The target is HmoA, a heme-degrading monooxygenase from actinomycetes. The site engaged by the antibody Fv studied here spans a helical surface, the loop that follows it and a short stretch of strand.

Target sequence: MILEVALIDIRPGEEEAFAAAYRKAHPIVRGTPGFRSIRMTRGVESPSRFVLLVEWDSVEAHLENFRASERFNEWRGLIGQYFAGPPLVEHFTDVPTDA

Starting design: VH: QVQLVQSGAEVKKPGASVKVSCKASGYTFTMAYLHWVRQAPGQGLEWMGYILPRLGGANYHQNFKDRVTMTRDTSISTAYMELSRLRSDDTAVYYCARLDIRRIFFDSLDPWGQGTTVTVSS VL: DIVMSQSPSSLSASVGDRVTITCKSSQSESDNPSADLYIAWYQQKPGKSPKLLIYWNSYLDSGVPDRFSGSGSGTDFTLTISSLQPEDFATYYCQQDYNRVTFGQGTKLEIK

The two are predicted to dock like this:
């Protein structure tokens, strides 16, 4: 289980258009082999800042099955116009709490 | 600092193969794509394909897919590009270049290796 | 298939000049108006490998002088050097990444 975290800054005033575009686009990500879940969150303190959270079976599922595919081109084509700057993307694993 | 260091110049005859190496340092080798780009004398940049070293999966431009093989050895952080059935028009400088997965929303290549000159002549 | 056409193919300019290089896509995704291209710009000096200058149309790579800037959207993109320096003698390439990486043919900048 790998958590993809994308920090996405949106051009001020375009937040609602971006959210609408995300609602149309997220099924593209869901159809990907190795996908588990997706959440888009919006900053409380910084309302133009969003954090995308996607769970994958592995880093390879994200990079090979999604990023390297036509699904990624469709996804970026629908949401990318709203970005104020390039997203920062990293992958995380859980810190165990039961060891 | 991130570095890509390529193998030395090669002189080959038509019909032979060449294998160029690209040794990476300064980053986690399995967490970036490596692209291969060539440049014939006096010409522009021509994309050949990439490899993702974590799995060894490669994606080739259609012009090269029947002659090129991209591989890696993760134990020594080294990627390889092998081009077979060489022709005189394969004479070029061959570059490896990195795409960091943290910049995966678009392909921008940084850094580039120093280049490997391959000369194909009779 | 997307072809990136640069203009001009070459130009000469003096130190201190403002220089603009353009890059045009032969095609855009007309069925998806939000599917703009994302462009990187590279500098290549004679005998050297390319160096990334700008990514995502307008973002300067680390260590790139701020006299370089990028702009544009859709199918038309520009690289601008606001005050040309002697070390800016080079060939410049734009690059798009839709489906596969494609480079423009290059613009050779000569300093008078």
């Amino acid at each position: 289980m790998i958590l993809e975290v994308a920090l996405i800054d949106i051009r001020p005033g375009e937040e609602e258009a971006f959210a609408a575009a995300y609602r149309k686009a997220h099924p593209i990500v869901r159809g990907t082999p190795g996908f588990r879940s997706i959440r888009m969150t919006r900053g409380v303190e910084s309302p133009s800042r969003f954090v995308l959270l996607v769970e994958w079976d592995s880093v390879e599922a994200h990079l090979e099955n999604f990023r390297a595919s036509e699904r990624f081109n469709e996804w970026r084509g629908l949401i990318g116009q709203y970005f104020a700057g390039p997203p920062l993307v990293e992958h995380f694993t859980d810190v165990p709490t039961d060891a | 600092q991130v570095q890509l260091v390529q193998s030395g110049a090669e002189v080959k005859k038509p019909g032979a193969s060449v294998k160029v190496s690209c040794k990476a340092s300064g980053y986690t080798f399995t967490m970036a794509y490596l692209h291969w780009v060539r440049q014939a004398p006096g010409q522009g940049l021509e994309w050949m394909g990439y490899i993702l070293p974590r799995l060894g999966g490669a994606n080739y431009h259609q012009n090269f897919k029947d002659r090129v093989t991209m591989t890696r050895d993760t134990s020594i952080s080294t990627a390889y590009m092998e081009l077979s059935r060489l022709r005189s028009d394969d004479t070029a400088v061959y570059y490896c270049a990195r795409l960091d997965i943290r910049r995966i929303f678009f392909d921008s290549l940084d850094p580039w290796g120093q280049g490997t000159t391959v000369t194909v002549s009779s | 298939d997307i072809v990136m056409s640069q203009s001009p193919s070459s130009l000469s300019a003096s130190v201190g000049d403002r220089v603009t290089i353009t890059c045009k896509s032969s095609q855009s995704e007309s069925d998806n108006p939000s599917a703009d291209l994302y462009i990187a710009w590279y500098q290549q000096k004679p005998g050297k490998s390319p160096k990334l200058l700008i990514y995502w149309n307008s973002y300067l790579d680390s260590g790139v002088p701020d006299r370089f800037s990028g702009s544009g959207s859709g199918t038309d993109f520009t690289l601008t050097i606001s005050s040309l320096q002697p070390e800016d003698f080079a060939t410049y390439y734009c690059q798009q990444d839709y489906n596969r990486v494609t480079f423009g043919q290059g613009t050779k900048l000569e300093i008078k």

All structures and outcomes here are computational predictions, and none comes from an assay. Binder residues are marked HC (heavy chain) or LC (light chain), and unmarked residues belong to the target. Numbering is sequential along each chain.

Trial 1. How does the starting design respond to HC Y33N with HC F105L?

Result: It scores far below the unchanged start. HC Y33's hydrogen bond to the L63 backbone disappears, as does HC I101's packing there. HC L105 keeps P87 and V89 but trades F83 for F72. Either substitution could be responsible.

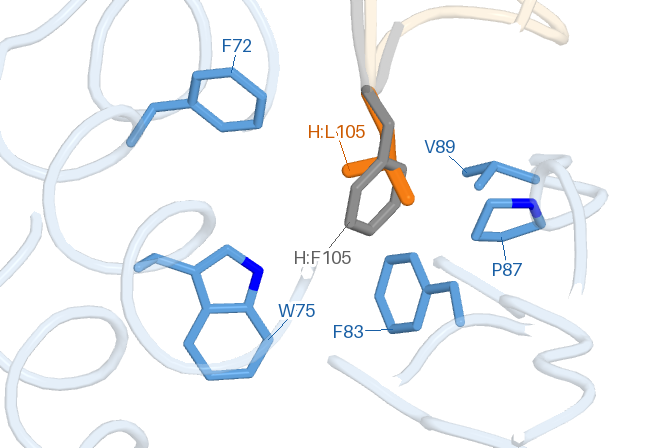
HC F105L near F72, F83, P87 and V89, with the old side chain gray, the new one orange and target residues blue. Here and below, any dashes link polar atoms that lie close in one sampled model; the text counts only contacts that most of the models share.

Trial 2. What happens with HC Y33V and HC I101K?

Result: The pair underperforms the start in silico. Valine cannot make the tyrosine's hydrogen bond to L63, and lysine gives up the isoleucine's packing on that residue, only grazing V89. Losing both holds on L63 plausibly explains the drop.

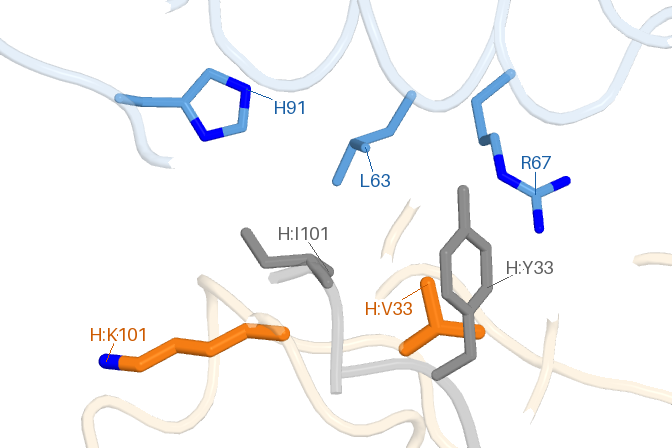
HC I101K and HC Y33V with L63, R67 and H91.

Trial 3. What does LC S34A do?

Result: It scores about level with the start, which remains the running best. This CDR-L1 serine only skims R76, G77, L78 and Q81, and alanine skims G77, so there is apparently little to lose.

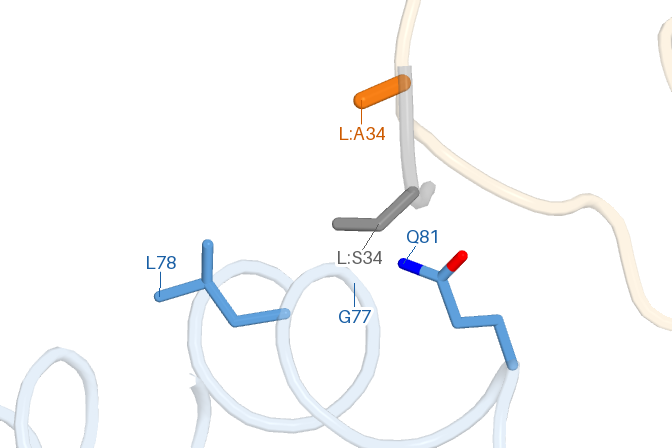
LC S34A beside G77, L78 and Q81.

Trial 4. How do HC R54I and LC N99K fare together?

Result: They outperform the start in silico, giving a new running best. In CDR-H2, isoleucine surrenders a salt bridge to E60 but lies against both V59 and E60. In CDR-L3, lysine exchanges a hydrogen bond to N73 for a salt bridge to E70. HC M31 also gains packing on V59, and HC Y33 on L63. Added nonpolar contact, the new charge pair or both may help.

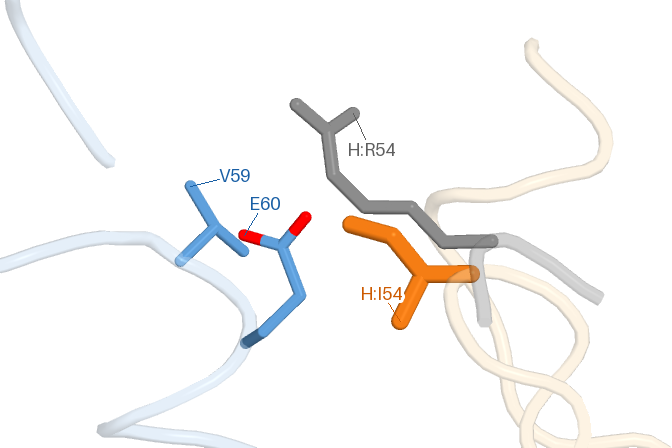
HC R54I beside V59 and E60.

Trial 5. What follows from HC D107L in CDR-H3?

Result: The design scores below the running best. Aspartate forms a salt bridge with R67, which leucine hardly reaches. Depriving the arginine of a polar partner is the likely cost, though LC Y38 also loses hold of G80.

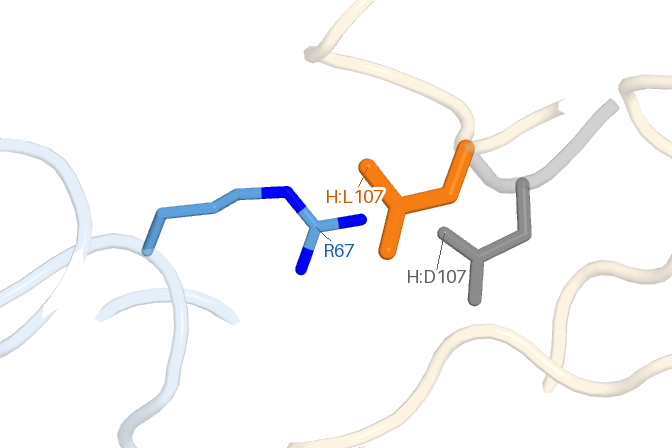
HC D107L beside R67.

Trial 6. What if HC F105Y and HC F106Y add two hydroxyls to CDR-H3?

Result: The variant roughly ties with the running best and is not kept. HC Y105 retains the ring's contacts with F72, R76, F83 and P87, adding V89 and a hydrogen bond to W75. HC Y106 rests on P86, whereas the phenylalanine makes only glancing contacts. Light-chain losses at G80, A84 and P86 may offset these gains.

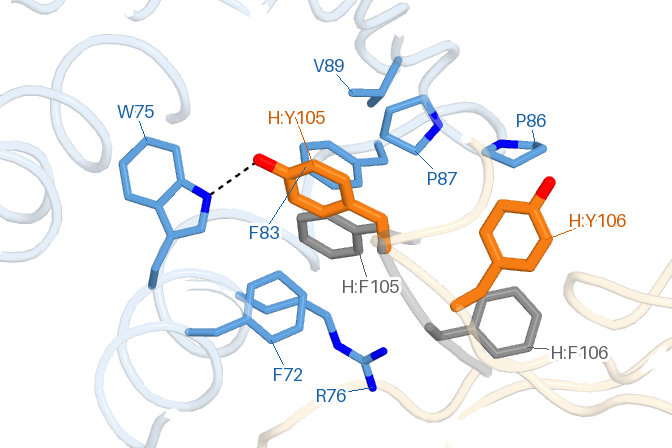
HC F105Y and HC F106Y among F72, W75, F83, P86 and P87.

Trial 7. How does HC M31S in CDR-H1 compare?

Result: In silico, it underperforms the running best. Methionine lies against V59, while the short, polar serine finds no lasting contact. This suggests that nonpolar reach is useful here, although two light-chain hydrogen bonds also vanish.

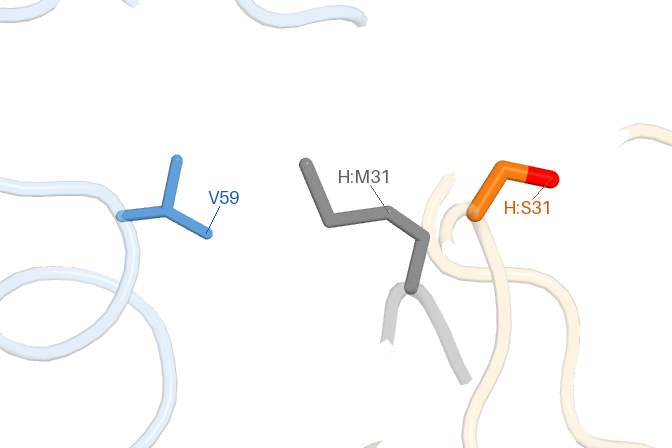
HC M31S near V59.

Trial 8. What is the effect of HC D107S?

Result: It scores on a par with the running best, which stays in place. The salt bridge to R67 becomes a hydrogen bond. Set beside the leucine trial, this suggests that a polar partner suffices even without a charge.

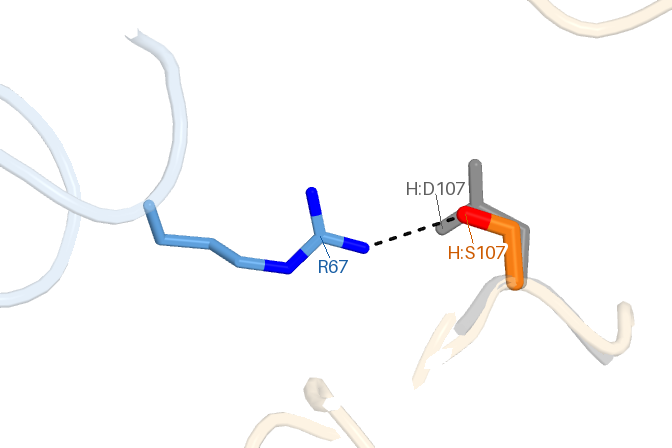
HC D107S beside R67.

Trial 9. Where does HC G57Y with HC F105E land?

Result: It scores far below the running best. HC Y57 gains packing on E64, which glycine only brushes. HC E105 loses the ring's contacts with F72 and F83 and sits near the like-charged E4. A carboxylate in this largely nonpolar pocket is the likelier culprit, but the trial does not isolate it.

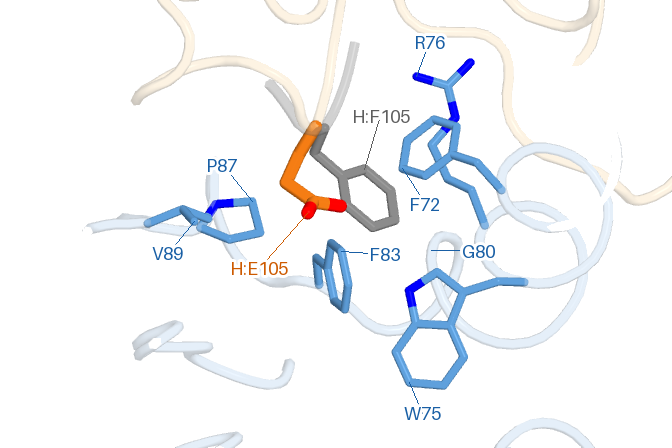
HC F105E among F72, R76, F83, P87 and V89.

Trial 10. What about HC Y50F with HC F105D?

Result: This pair underperforms the running best by a wide margin in silico. HC F50 turns a faint contact with A68 into packing, but HC D105 makes only tenuous contacts in the pocket that the ring filled. Aspartate is probably too short and too costly to strip of water, though the other substitution may contribute.

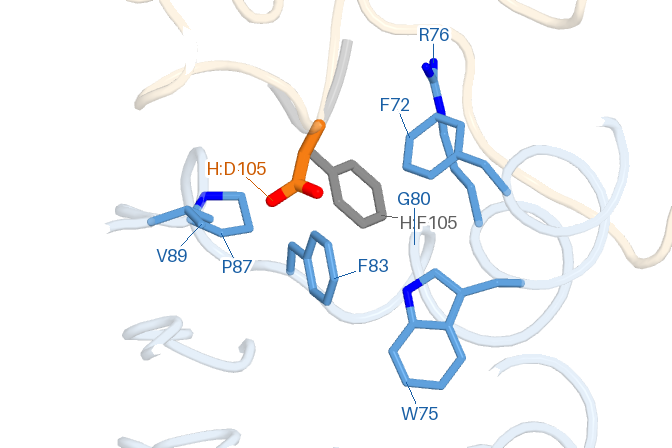
HC F105D among F72, R76, F83, P87 and V89.

Trial 11. How do HC F105W and LC Y98F perform?

Result: They score much like the running best and are not carried forward. Tryptophan keeps the phenylalanine's contacts and adds W75 and I79, while LC position 98 stays marginal near R76. The pocket seems to accept a larger ring without rewarding it.

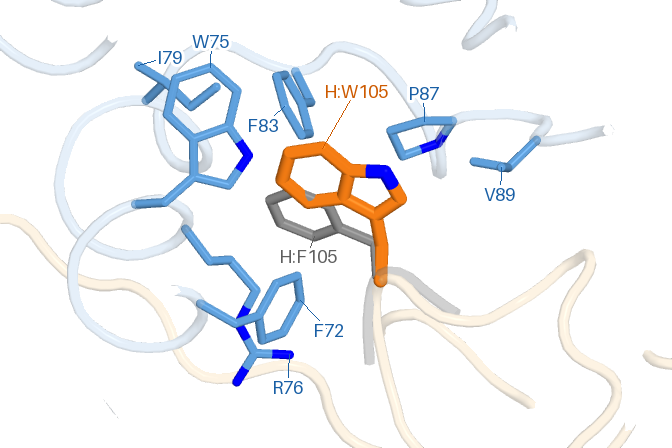
HC F105W among F72, W75, I79, F83 and P87.

Trial 12. What comes of lengthening a CDR-L3 acid with LC D97E?

Result: The substitution scores below the running best. The salt bridge moves from R76 to R67, and HC D107 picks up R76. Meanwhile LC Y38 loses its hydrogen bond to G80, and LC K99 its bridge to E70. One extra methylene appears to unsettle the polar network despite preserving charge.

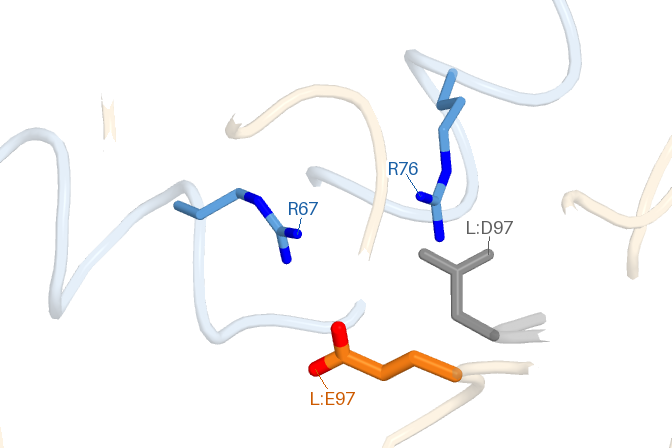
LC D97E with R67 and R76.

Trial 13. How does HC D107Y fare?

Result: It underperforms the running best in silico. Tyrosine leans against R67 in place of the salt bridge, and HC Y33 loses its packing on that arginine. Taken with leucine and serine, this implies a preference for a small side chain that bonds to R67.

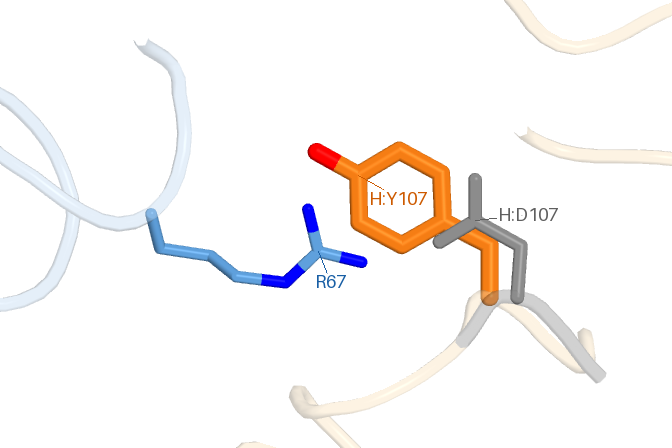
HC D107Y beside R67.

Trial 14. What does HC L55S do in CDR-H2?

Result: It scores above the running best and replaces it. Leucine lies against two acids, E60 and E64. Serine keeps the E60 contact and donates a hydrogen bond to E64, which probably suits this acidic patch better. The gain comes despite losing the bridge between LC K99 and E70.

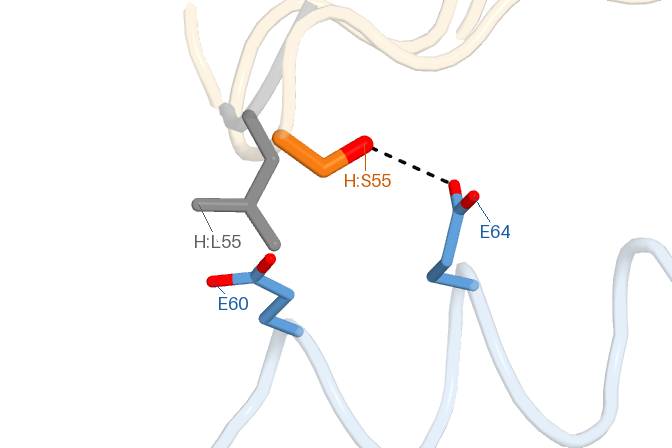
HC L55S beside E60 and E64.

Trial 15. What happens when HC S55L joins LC S34Q and LC Y38N?

Result: The trio scores far below the running best. Restoring leucine removes the serine's bond to E64. LC N38 loses the tyrosine's packing on R76 and its hydrogen bond to the G80 backbone, while LC Q34 merely brushes G77. The reversion undoes an earlier gain, and losing the ring may add to the cost.

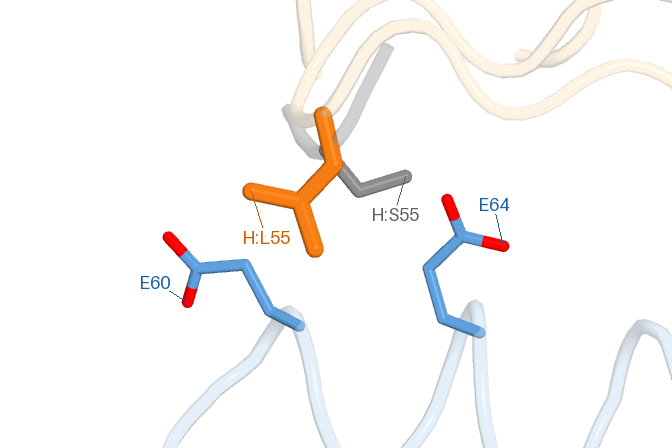
HC S55L beside E60 and E64.

Trial 16. How does LC Y38H behave on its own?

Result: It is about even with the running best in silico, so tyrosine stays. Histidine replaces the R76 packing and the G80 bond with a hydrogen bond to R76. Unlike asparagine, it still engages the arginine, which may be why it is tolerated.

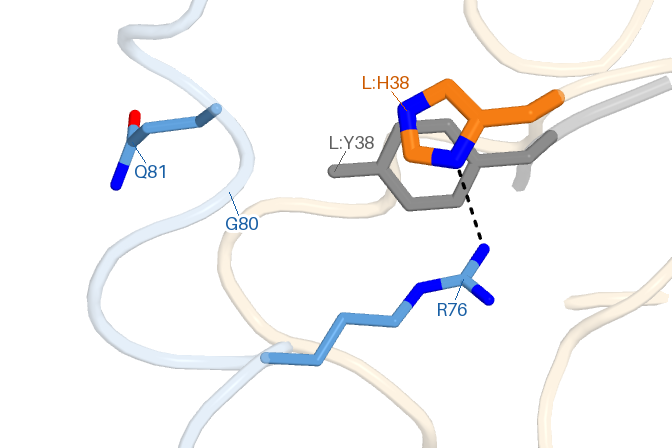
LC Y38H with R76, G80 and Q81.

Trial 17. What do HC M31L, HC L52I and HC F106Y do together?

Result: They outperform the running best in silico and are kept. HC L31 has less contact with V59 than methionine, HC I52 keeps E64 but loses L63, and HC Y106 stays on P86. Elsewhere, HC F105 gains G80, LC D36 gains a backbone hydrogen bond to R76, and LC K99 meets N73. The substituted residues' own contacts do not explain the improvement, and none can be credited alone.

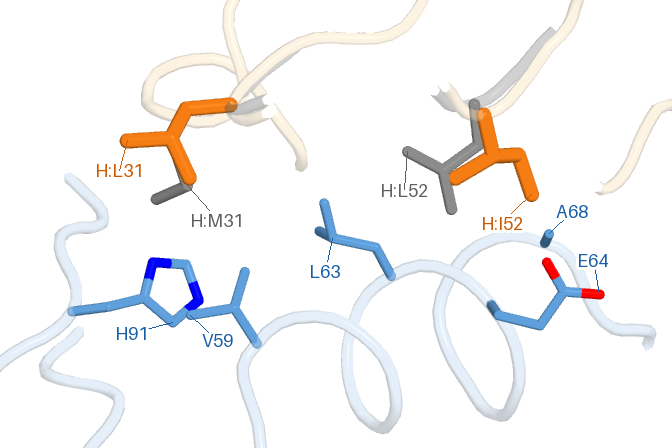
HC L52I and HC M31L with V59, L63 and E64.

The best design overall comes from trial 17 and carries HC M31L, HC L52I, HC R54I, HC L55S, HC F106Y and LC N99K. It scores far above the start, and its interface is predicted with confidence.

Final design: VH: QVQLVQSGAEVKKPGASVKVSCKASGYTFTLAYLHWVRQAPGQGLEWMGYIIPISGGANYHQNFKDRVTMTRDTSISTAYMELSRLRSDDTAVYYCARLDIRRIFYDSLDPWGQGTTVTVSS VL: DIVMSQSPSSLSASVGDRVTITCKSSQSESDNPSADLYIAWYQQKPGKSPKLLIYWNSYLDSGVPDRFSGSGSGTDFTLTISSLQPEDFATYYCQQDYKRVTFGQGTKLEIK

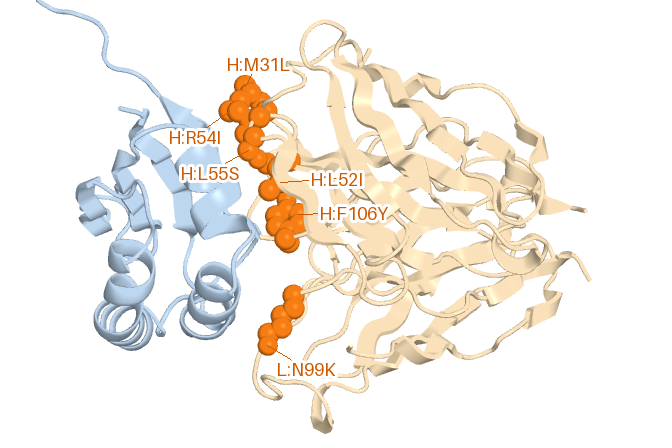
The final complex, with the target pale blue, the binder pale orange and side chains that differ from the start as orange spheres.

Against HmoA, the predictions favor an aromatic ring at HC 105, in the pocket lined by F72, F83 and P87. Designs with phenylalanine, tyrosine or tryptophan there score similarly. The two arginines are best met by short polar partners: aspartate or serine at HC 107 for R67, and aspartate at LC 97 for R76, supported by tyrosine or histidine at LC 38.

Along V59 to E64, the favored design keeps HC Y33 bonded to the L63 backbone, places nonpolar side chains at HC 31, HC 52, HC 54 and HC 101, and offers E64 a serine at HC 55. Aromatic residues from both chains cover P86, and HC R102 pairs with E90, though no trial isolates the worth of those contacts.

The predictions argue against leucine or tyrosine at HC 107, glutamate at LC 97, serine at HC 31 and leucine at HC 55. On the evidence of combined substitutions only, they also disfavor an acid or leucine at HC 105, small replacements for HC Y33, lysine at HC 101 and asparagine at LC 38.